# Substitutions in a minibinder against a PadR-family regulator

The target is a PadR N-terminal domain-containing transcription regulator from the Terrabacteria group.

Target sequence: MEHRSLILLGLLMGQSQHGYQINEFIERNLSTVTDMKKPTAYAALDKLNQKGLIDIQLEQEGNRPTRKVYSINENGRNYFYKLLLDNLSSAESVNYQGDIGLMFIDFLPMDKAIPALKERLMKNRKLIDLFNQTPAHGIRTGVNLAVEHKITMLEAEVTFLEKTIHHLLHSD

Starting 64-residue binder: MTKEEFEKESEKLIKKKIKEAYKNFEEEKKKSGNNFLAYLGFYLNILYIAELELELDKLKKELQ

Co-folded model of the target and the binder:
């Protein structure tokens, strides 16, 4: 998957500049991403090595078991820039599962439909509050842009739901 | 377990996970000296917590 390659190559770009080990990041953080569990991440790293995009070295410290140390090479850096530019320049079709319910909402009486939409509204507001707990940092960080995009999209959903509920309440 | 008890325990769990995410964020900053990795790690943890919140809400609906 191209997005897995972009993520892993991006982490390896940061590793080479700051001495952080991607293994530790995978163990601590990356396993929380639903489509890149720990075994999937290591399989994707092996595939990147098979493609000549990263190098693997075996290292041992003291009496500890030997471990793989990954590093990005010149081919990997060039491919990372290609994937990054392709990602930033792409548009994606988004299919909202919640639109299905909206398509059929006329089958519900108002005293069922409006409370359901209000419940959806409350849940979206909770998600906004959650993402707003992200630590503040400089505007030039790409992670901040990803957070801002997530919040912007959730706020658009809230605006839509508020307007829709108002409309349904006044449509007699 | 009642719906109200479930909500209370769910809120405790979410707060705990957020606190752990902040702890991990500070540890990443110290260890790497790299703000990028610390902020990325926190964002990935927040994505997980968002998914957990939705799953807990789904389970709450099953109590009735």
């Amino acid at each position: 998957m191209e997005h897995r390659s972009l993520i892993l190559l991006g982490l390896l770009m940061g590793q080479s500049q700051h001495g952080y080990q991607i293994n530790e990041f995978i163990e601590r953080n990356l396993s929380t991403v639903t489509d890149m569990k720990k075994p999937t991440a290591y399989a994707a790293l092996d595939k990147l090595n098979q493609k000549g995009l990263i190098d693997i070295q075996l290292e041992q410290e003291g009496n500890r078991p030997t471990r793989k140390v990954y590093s990005i090479n010149e081919n990997g850096r060039n491919y990372f820039y290609k994937l990054l530019l392709d990602n930033l320049s792409s548009a994606e079709s988004v299919n909202y599962q919640g639109d299905i319910g909206l398509m059929f909402i006329d089958f519900l009486p108002m005293d069922k439909a409006i409370p359901a939409l209000k419940e959806r509204l409350m849940k979206n507001r909770k998600l906004i509050d959650l993402f707003n707990q992200t630590p503040a940092h400089g505007i030039r960080t790409g992670v901040n842009l990803a957070v801002e995009h997530k919040i912007t999209m959730l706020e658009a959903e809230v605006t839509f739901l508020e307007k829709t509920i108002h409309h349904l309440l006044h449509s007699d | 377990m009642t719906k109200e008890e479930f909500e209370k325990e769910s809120e405790k769990l979410i707060k705990k996970k957020i606190k752990e995410a902040y702890k991990n964020f500070e540890e990443e900053k110290k260890k790497s000296g790299n703000n990028f990795l610390a902020y990325l790690g926190f964002y990935l943890n927040i994505l997980y917590i968002a998914e957990l919140e939705l799953e807990l809400d789904k389970l709450k609906k099953e109590l009735q």

The binder has two helices joined by a loop. Its second helix lies along a largely nonpolar target surface that includes Phe25, Leu130, Phe131, Val143 and Val147. Its first helix reaches target Tyr20, Arg28 and Pro135.

All structures are computed, and each verdict rests on a predicted interface score rather than a measured affinity. Every round starts from the running best and is compared with it.

## Round 1: Tyr48Glu

Tyr48Glu leaves predicted binding about the same. In the second helix, the tyrosine rests against target Thr32, which glutamate only grazes. The ring appears dispensable here, but the starting design remains the running best.

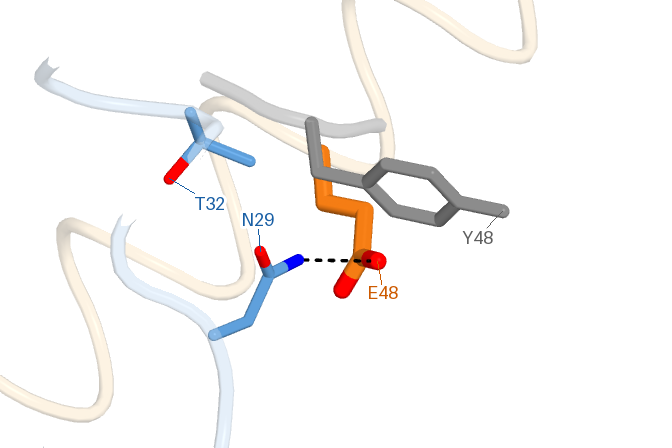
Tyr48Glu beside target Asn29 and Thr32, with the old side chain gray, the new one orange and target residues blue. Only one of the repeated predictions is pictured each time, with dashes for its possible hydrogen bonds; the text follows the consensus of the predictions, so the two can differ.

## Round 2: Leu37Asp, Leu47Val, Leu54Lys

With these second-helix substitutions, the design is predicted to bind worse. Aspartate keeps the leucine's contact with target Tyr20 but loses Phe25. Valine still meets target Phe131, while lysine gives up a faint contact with Leu127. A charge beside aromatic rings may be costly, though no substitution is isolated.

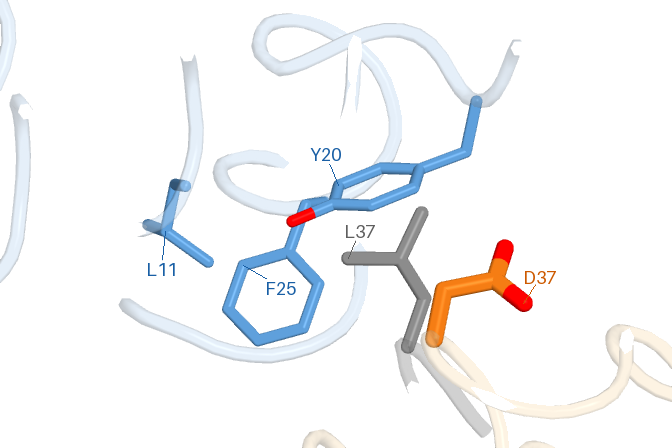
Leu37Asp with target Leu11, Tyr20 and Phe25.

## Round 3: Tyr22Trp, Glu28Val, Glu53Met

This combination is superior by the score and becomes the running best. In the first helix, Trp22 trades a hydrogen bond to the backbone of target Gln133 for packing on Pro135. Val28 stays against target Tyr20, and the salt bridge to target Arg28 passes to binder Glu27. In the second helix, Met53 replaces a salt bridge to target Lys126 with packing against that lysine and Leu130. Added nonpolar contact may explain the shared gain.

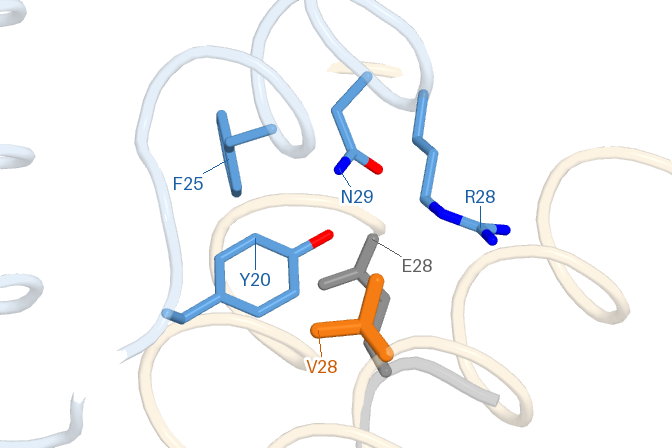
Glu28Val with target Tyr20, Phe25, Arg28 and Asn29.

## Round 4: Glu27Phe, Leu44Glu, Tyr48Asn

Together these make no clear difference to the score and are not kept. Phe27 loses the salt bridge to target Arg28 and finds no stable partner. Glu44 leaves target Phe25 to hydrogen-bond with Thr32 and the backbone of Val33, while Asn48 also bonds to target Thr32. The new polar contacts may offset the losses.

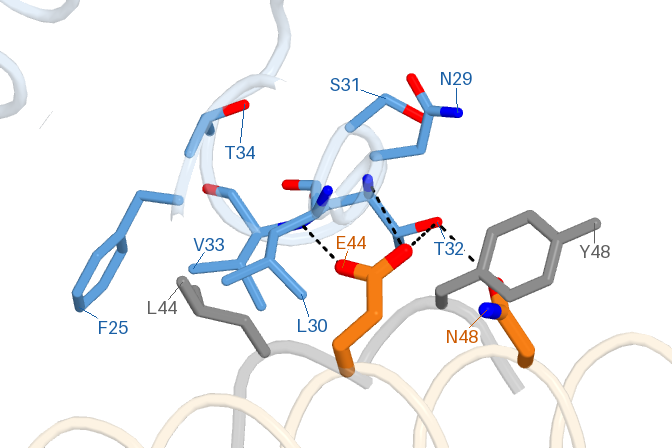
Leu44Glu and Tyr48Asn with target Phe25 and the stretch from Asn29 to Thr34.

## Round 5: Tyr48Ser

Predicted binding is essentially unchanged by Tyr48Ser. Serine touches target Thr32 as tyrosine does, so a small side chain seems sufficient in this design. The running best keeps tyrosine.

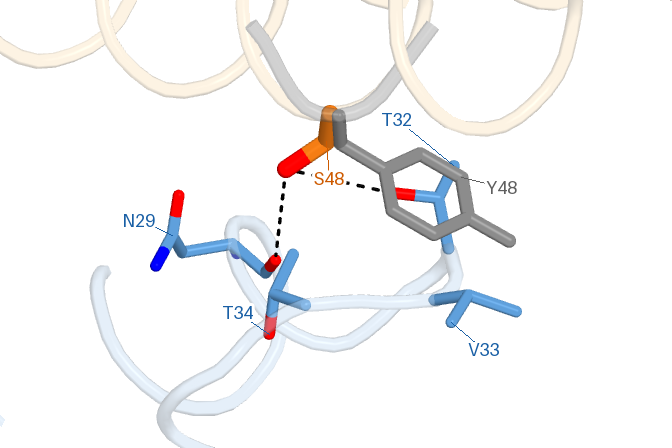
Tyr48Ser with target Asn29, Thr32, Val33 and Thr34.

## Round 6: Leu37Ile

Leu37Ile scores level with the running best and is not adopted. Both isomers pack against target Tyr20 and Phe25, suggesting that this nonpolar spot tolerates different branching.

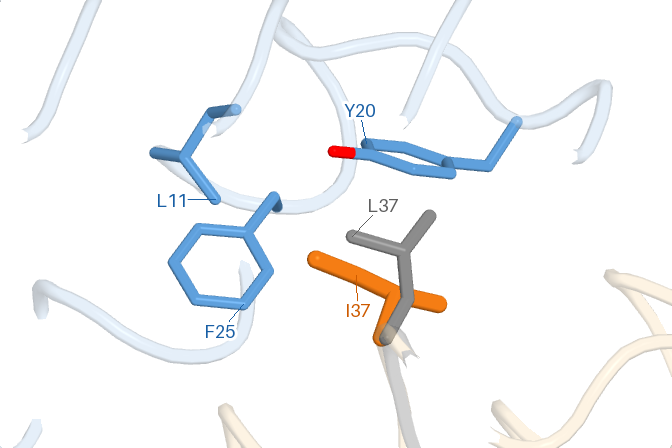
Leu37Ile with target Leu11, Tyr20 and Phe25.

## Round 7: Phe36Trp, Tyr43Lys, Ile46Ser

This second-helix variant is predicted to bind far more weakly. Trp36 keeps target Val143 and adds Gly14, His18 and Tyr20. Lys43, however, loses the tyrosine's contacts with target Phe131 and Ala146, and Ser46 loses the isoleucine's contact with Leu130. Polar side chains on this hydrophobic patch are a likely cause, although the tryptophan could contribute.

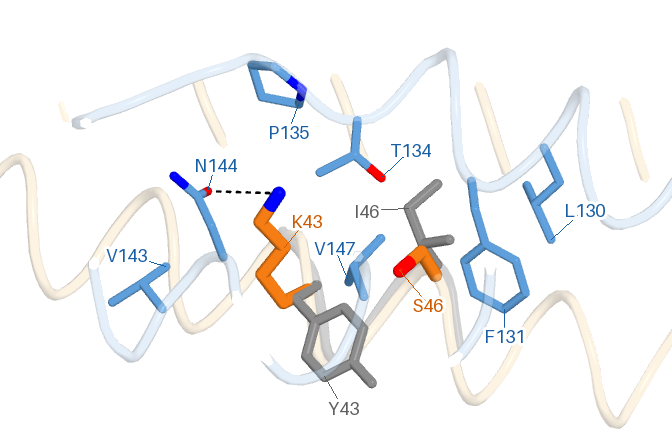
Tyr43Lys and Ile46Ser among target Leu130, Phe131, Thr134, Val143 and Val147.

## Round 8: Ile18Leu

The score hardly moves with Ile18Leu, in the first helix. Isoleucine packs on target Leu130, whereas leucine only brushes it and Gln133, so this contact seems peripheral. Isoleucine stays.

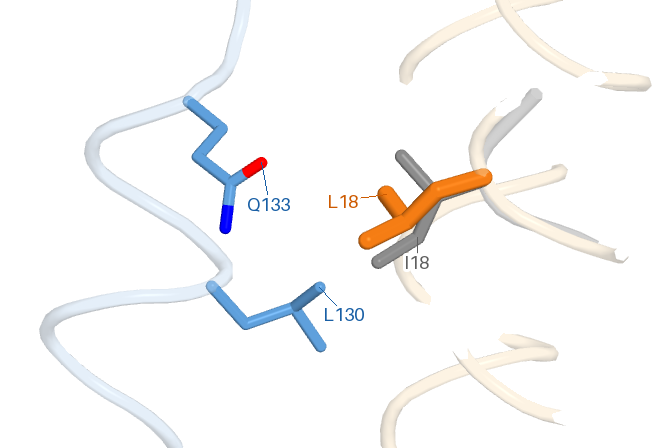
Ile18Leu with target Leu130 and Gln133.

## Round 9: Ala50Leu, Met53Pro, Asp57Ala

The result is a far poorer predicted binder. Beforehand, these second-helix residues meet target Phe131, Lys126 with Leu130, and Lys123, respectively. Afterwards the binder cannot be placed reliably, so its new contacts are unknown. Proline may break the helix, and leucine may crowd a space that fits alanine.

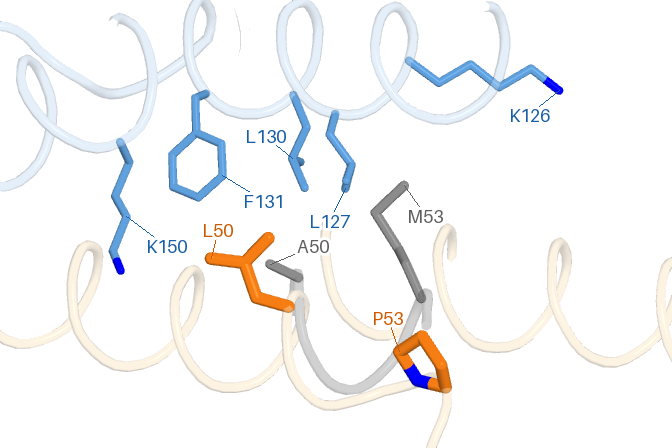
Ala50Leu and Met53Pro with target Lys126, Leu127, Leu130, Phe131 and Lys150.

## Round 10: Trp22Tyr, Tyr48Asp, Met53Gln

This trio is predicted to bind about as well as the running best, which stands. Tyr22 keeps the packing on target Pro135 and regains the bond to the Gln133 backbone. Asp48 hydrogen-bonds to target Thr32, while Gln53 loses Leu130 and only skims Lys126. Either Trp22 and Met53 are not essential, or the new bonds compensate.

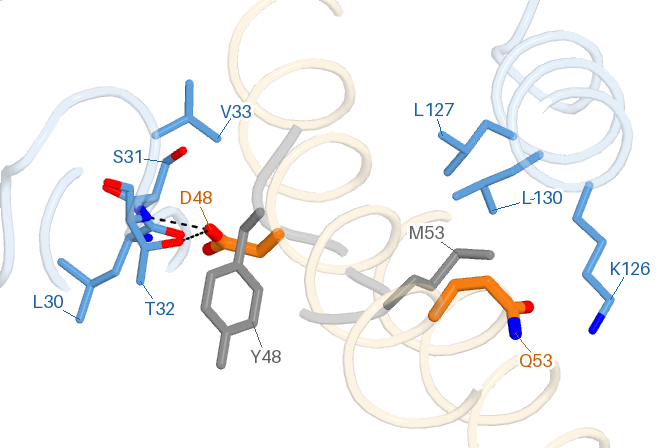
Tyr48Asp and Met53Gln with target Leu30 to Val33, Lys126, Leu127 and Leu130.

## Round 11: Ser32Thr

Ser32Thr is predicted to bind more tightly and is carried forward. At the end of the first helix, both side chains contact target Tyr20, so the visible differences lie nearby. Binder Asn34 gains a backbone hydrogen bond to target His137, Val28 now packs on target Arg28, and Phe36 shifts from target Val143 to Gly14. The extra methyl group may help seat the adjoining loop.

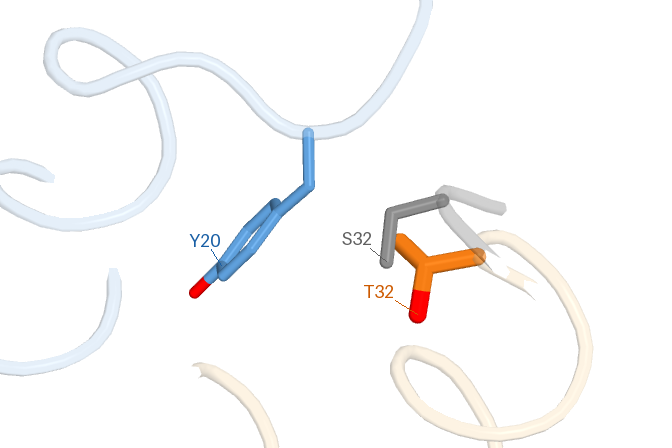
Ser32Thr against target Tyr20.

## Round 12: Asn35Val

Asn35Val, in the loop, is inferior by the score. Asparagine lightly touches target Gly14 and His137, while valine makes no lasting contact. Binder Asn34 loses its bond to His137, and Phe36 leaves target Gly14 and Arg140. Asparagine may permit a turn that the branched valine resists.

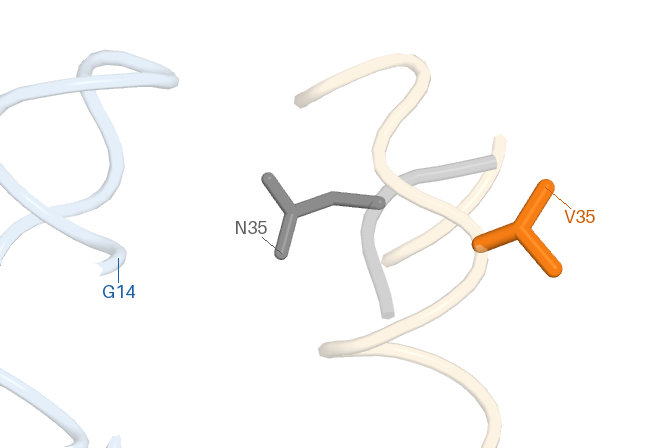
Asn35Val near target Gly14.

## Round 13: Val28Glu

Restoring glutamate with Val28Glu gives a poorer predicted binder. It forms a salt bridge with target Arg28 but loses valine's packing on that residue and Tyr20. Binder Asn24 and Glu27 also lose their bonds to the arginine, and the loop's bond to target His137 disappears. This isolates valine's value in the current design, where it may leave the arginine free for other partners.

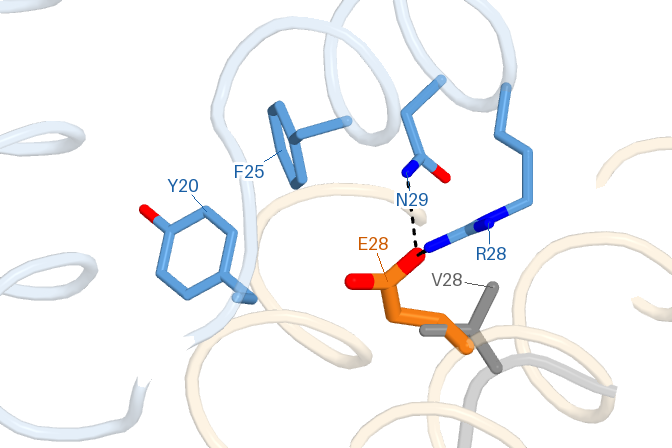
Val28Glu with target Tyr20, Phe25, Arg28 and Asn29.

## Round 14: Tyr48Ser

Now tested alongside binder Thr32, Tyr48Ser is predicted to bind worse. Serine scarcely reaches target Thr32, and the distant bond from binder Asn34 to target His137 is lost. The same substitution is neutral in round 5, so the tyrosine may help hold the newer pose.

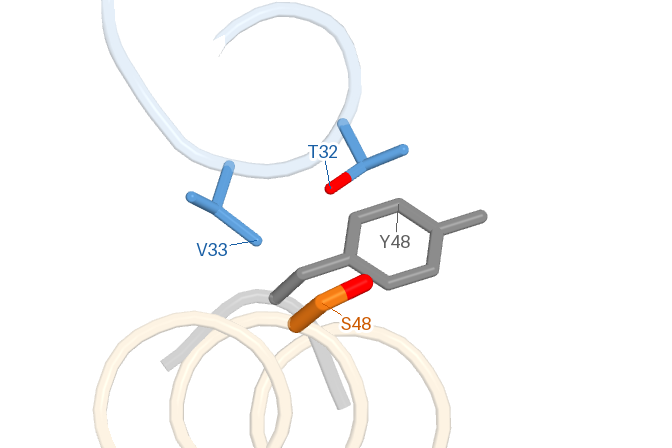
Tyr48Ser with target Thr32 and Val33.

## Round 15: Leu44Met, Asn45Lys, Tyr48Ser

These substitutions together weaken predicted binding. Met44 keeps target Phe25 but loses Val33. Lys45 exchanges a hydrogen bond to target Asn29 for one to the Arg28 backbone, and Ser48 loses the packing on target Thr32. Since Tyr48Ser alone is inferior, the other substitutions need not be at fault.

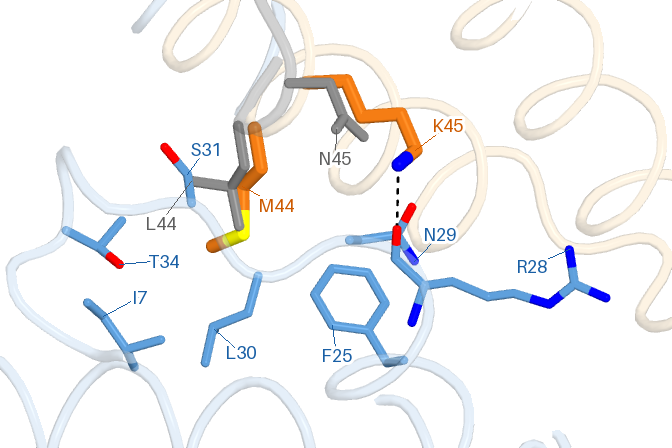
Leu44Met and Asn45Lys with target Phe25, Arg28, Asn29, Leu30 and nearby residues.

## Round 16: Tyr43Ala

With Tyr43Ala, the design is predicted to bind more weakly. Tyrosine spans target Phe131, Val143, Ala146 and Val147, whereas alanine makes only glancing contact with the valines. Removing the ring probably leaves this hydrophobic patch underfilled, consistent with round 7.

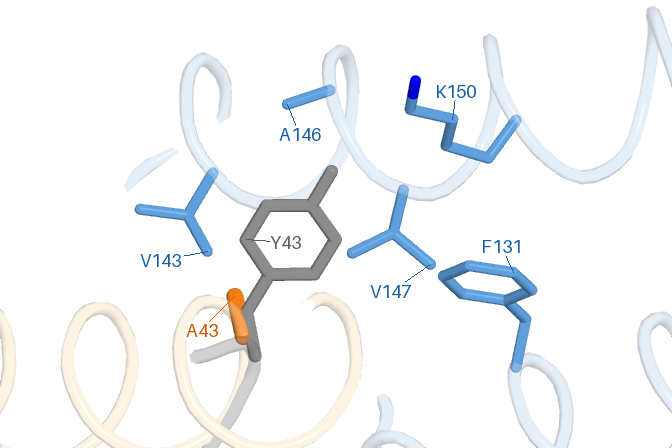
Tyr43Ala with target Phe131, Val143, Ala146, Val147 and Lys150.

## Round 17: Val28Thr, Leu44Met, Asp57Ala

This variant is inferior by the score. Thr28 loses valine's hold on target Tyr20 and Arg28, and Ala57 largely withdraws from target Lys123. Met44 keeps target Phe25 and Val33 and adds Leu30. The loop's bond to target His137 is again absent. A polar residue at binder position 28 may be the problem, as in round 13, but the effects are not separated.

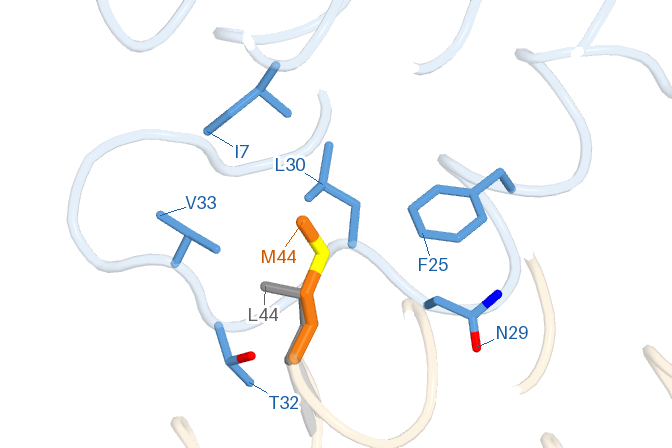
Leu44Met with target Ile7, Phe25, Asn29, Leu30, Thr32 and Val33.

## The overall best design

The best design comes from round 11 and carries Tyr22Trp, Glu28Val, Ser32Thr and Glu53Met. It is predicted to bind far better than the start, with a confidently modelled interface.

Final sequence: MTKEEFEKESEKLIKKKIKEAWKNFEEVKKKTGNNFLAYLGFYLNILYIAELMLELDKLKKELQ

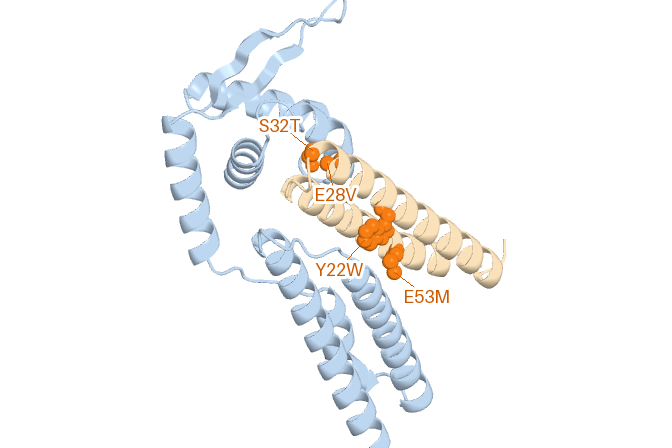
The final complex, with the target pale blue, the binder pale orange and the substituted side chains as orange spheres.

## What this target wants from a binder

The predictions favor a hydrophobic face on the second helix. Its best-supported member is the large aromatic Tyr43, against target Phe131, Val143, Ala146 and Val147. Binder Ile46 and a small Ala50 also cover target Phe131, and leucine or isoleucine at binder position 37 suits target Tyr20 and Phe25.

Near the loop, the predictions favor nonpolar Val28 and threonine at position 32 against target Tyr20, with Asn35 retained. These accompany a backbone bond to target His137 that many poorer variants lose. Binder Tyr48 is replaceable early but preferred once position 32 is threonine. Trp22 and Met53 belong to a successful combination, though neither is shown to be necessary.

The predictions disfavor alanine at binder position 43, glutamate at 28 and valine at 35. On evidence from combined substitutions only, they also argue against charged or polar residues at 37, 43 and 46, added bulk at 50, and proline within the second helix.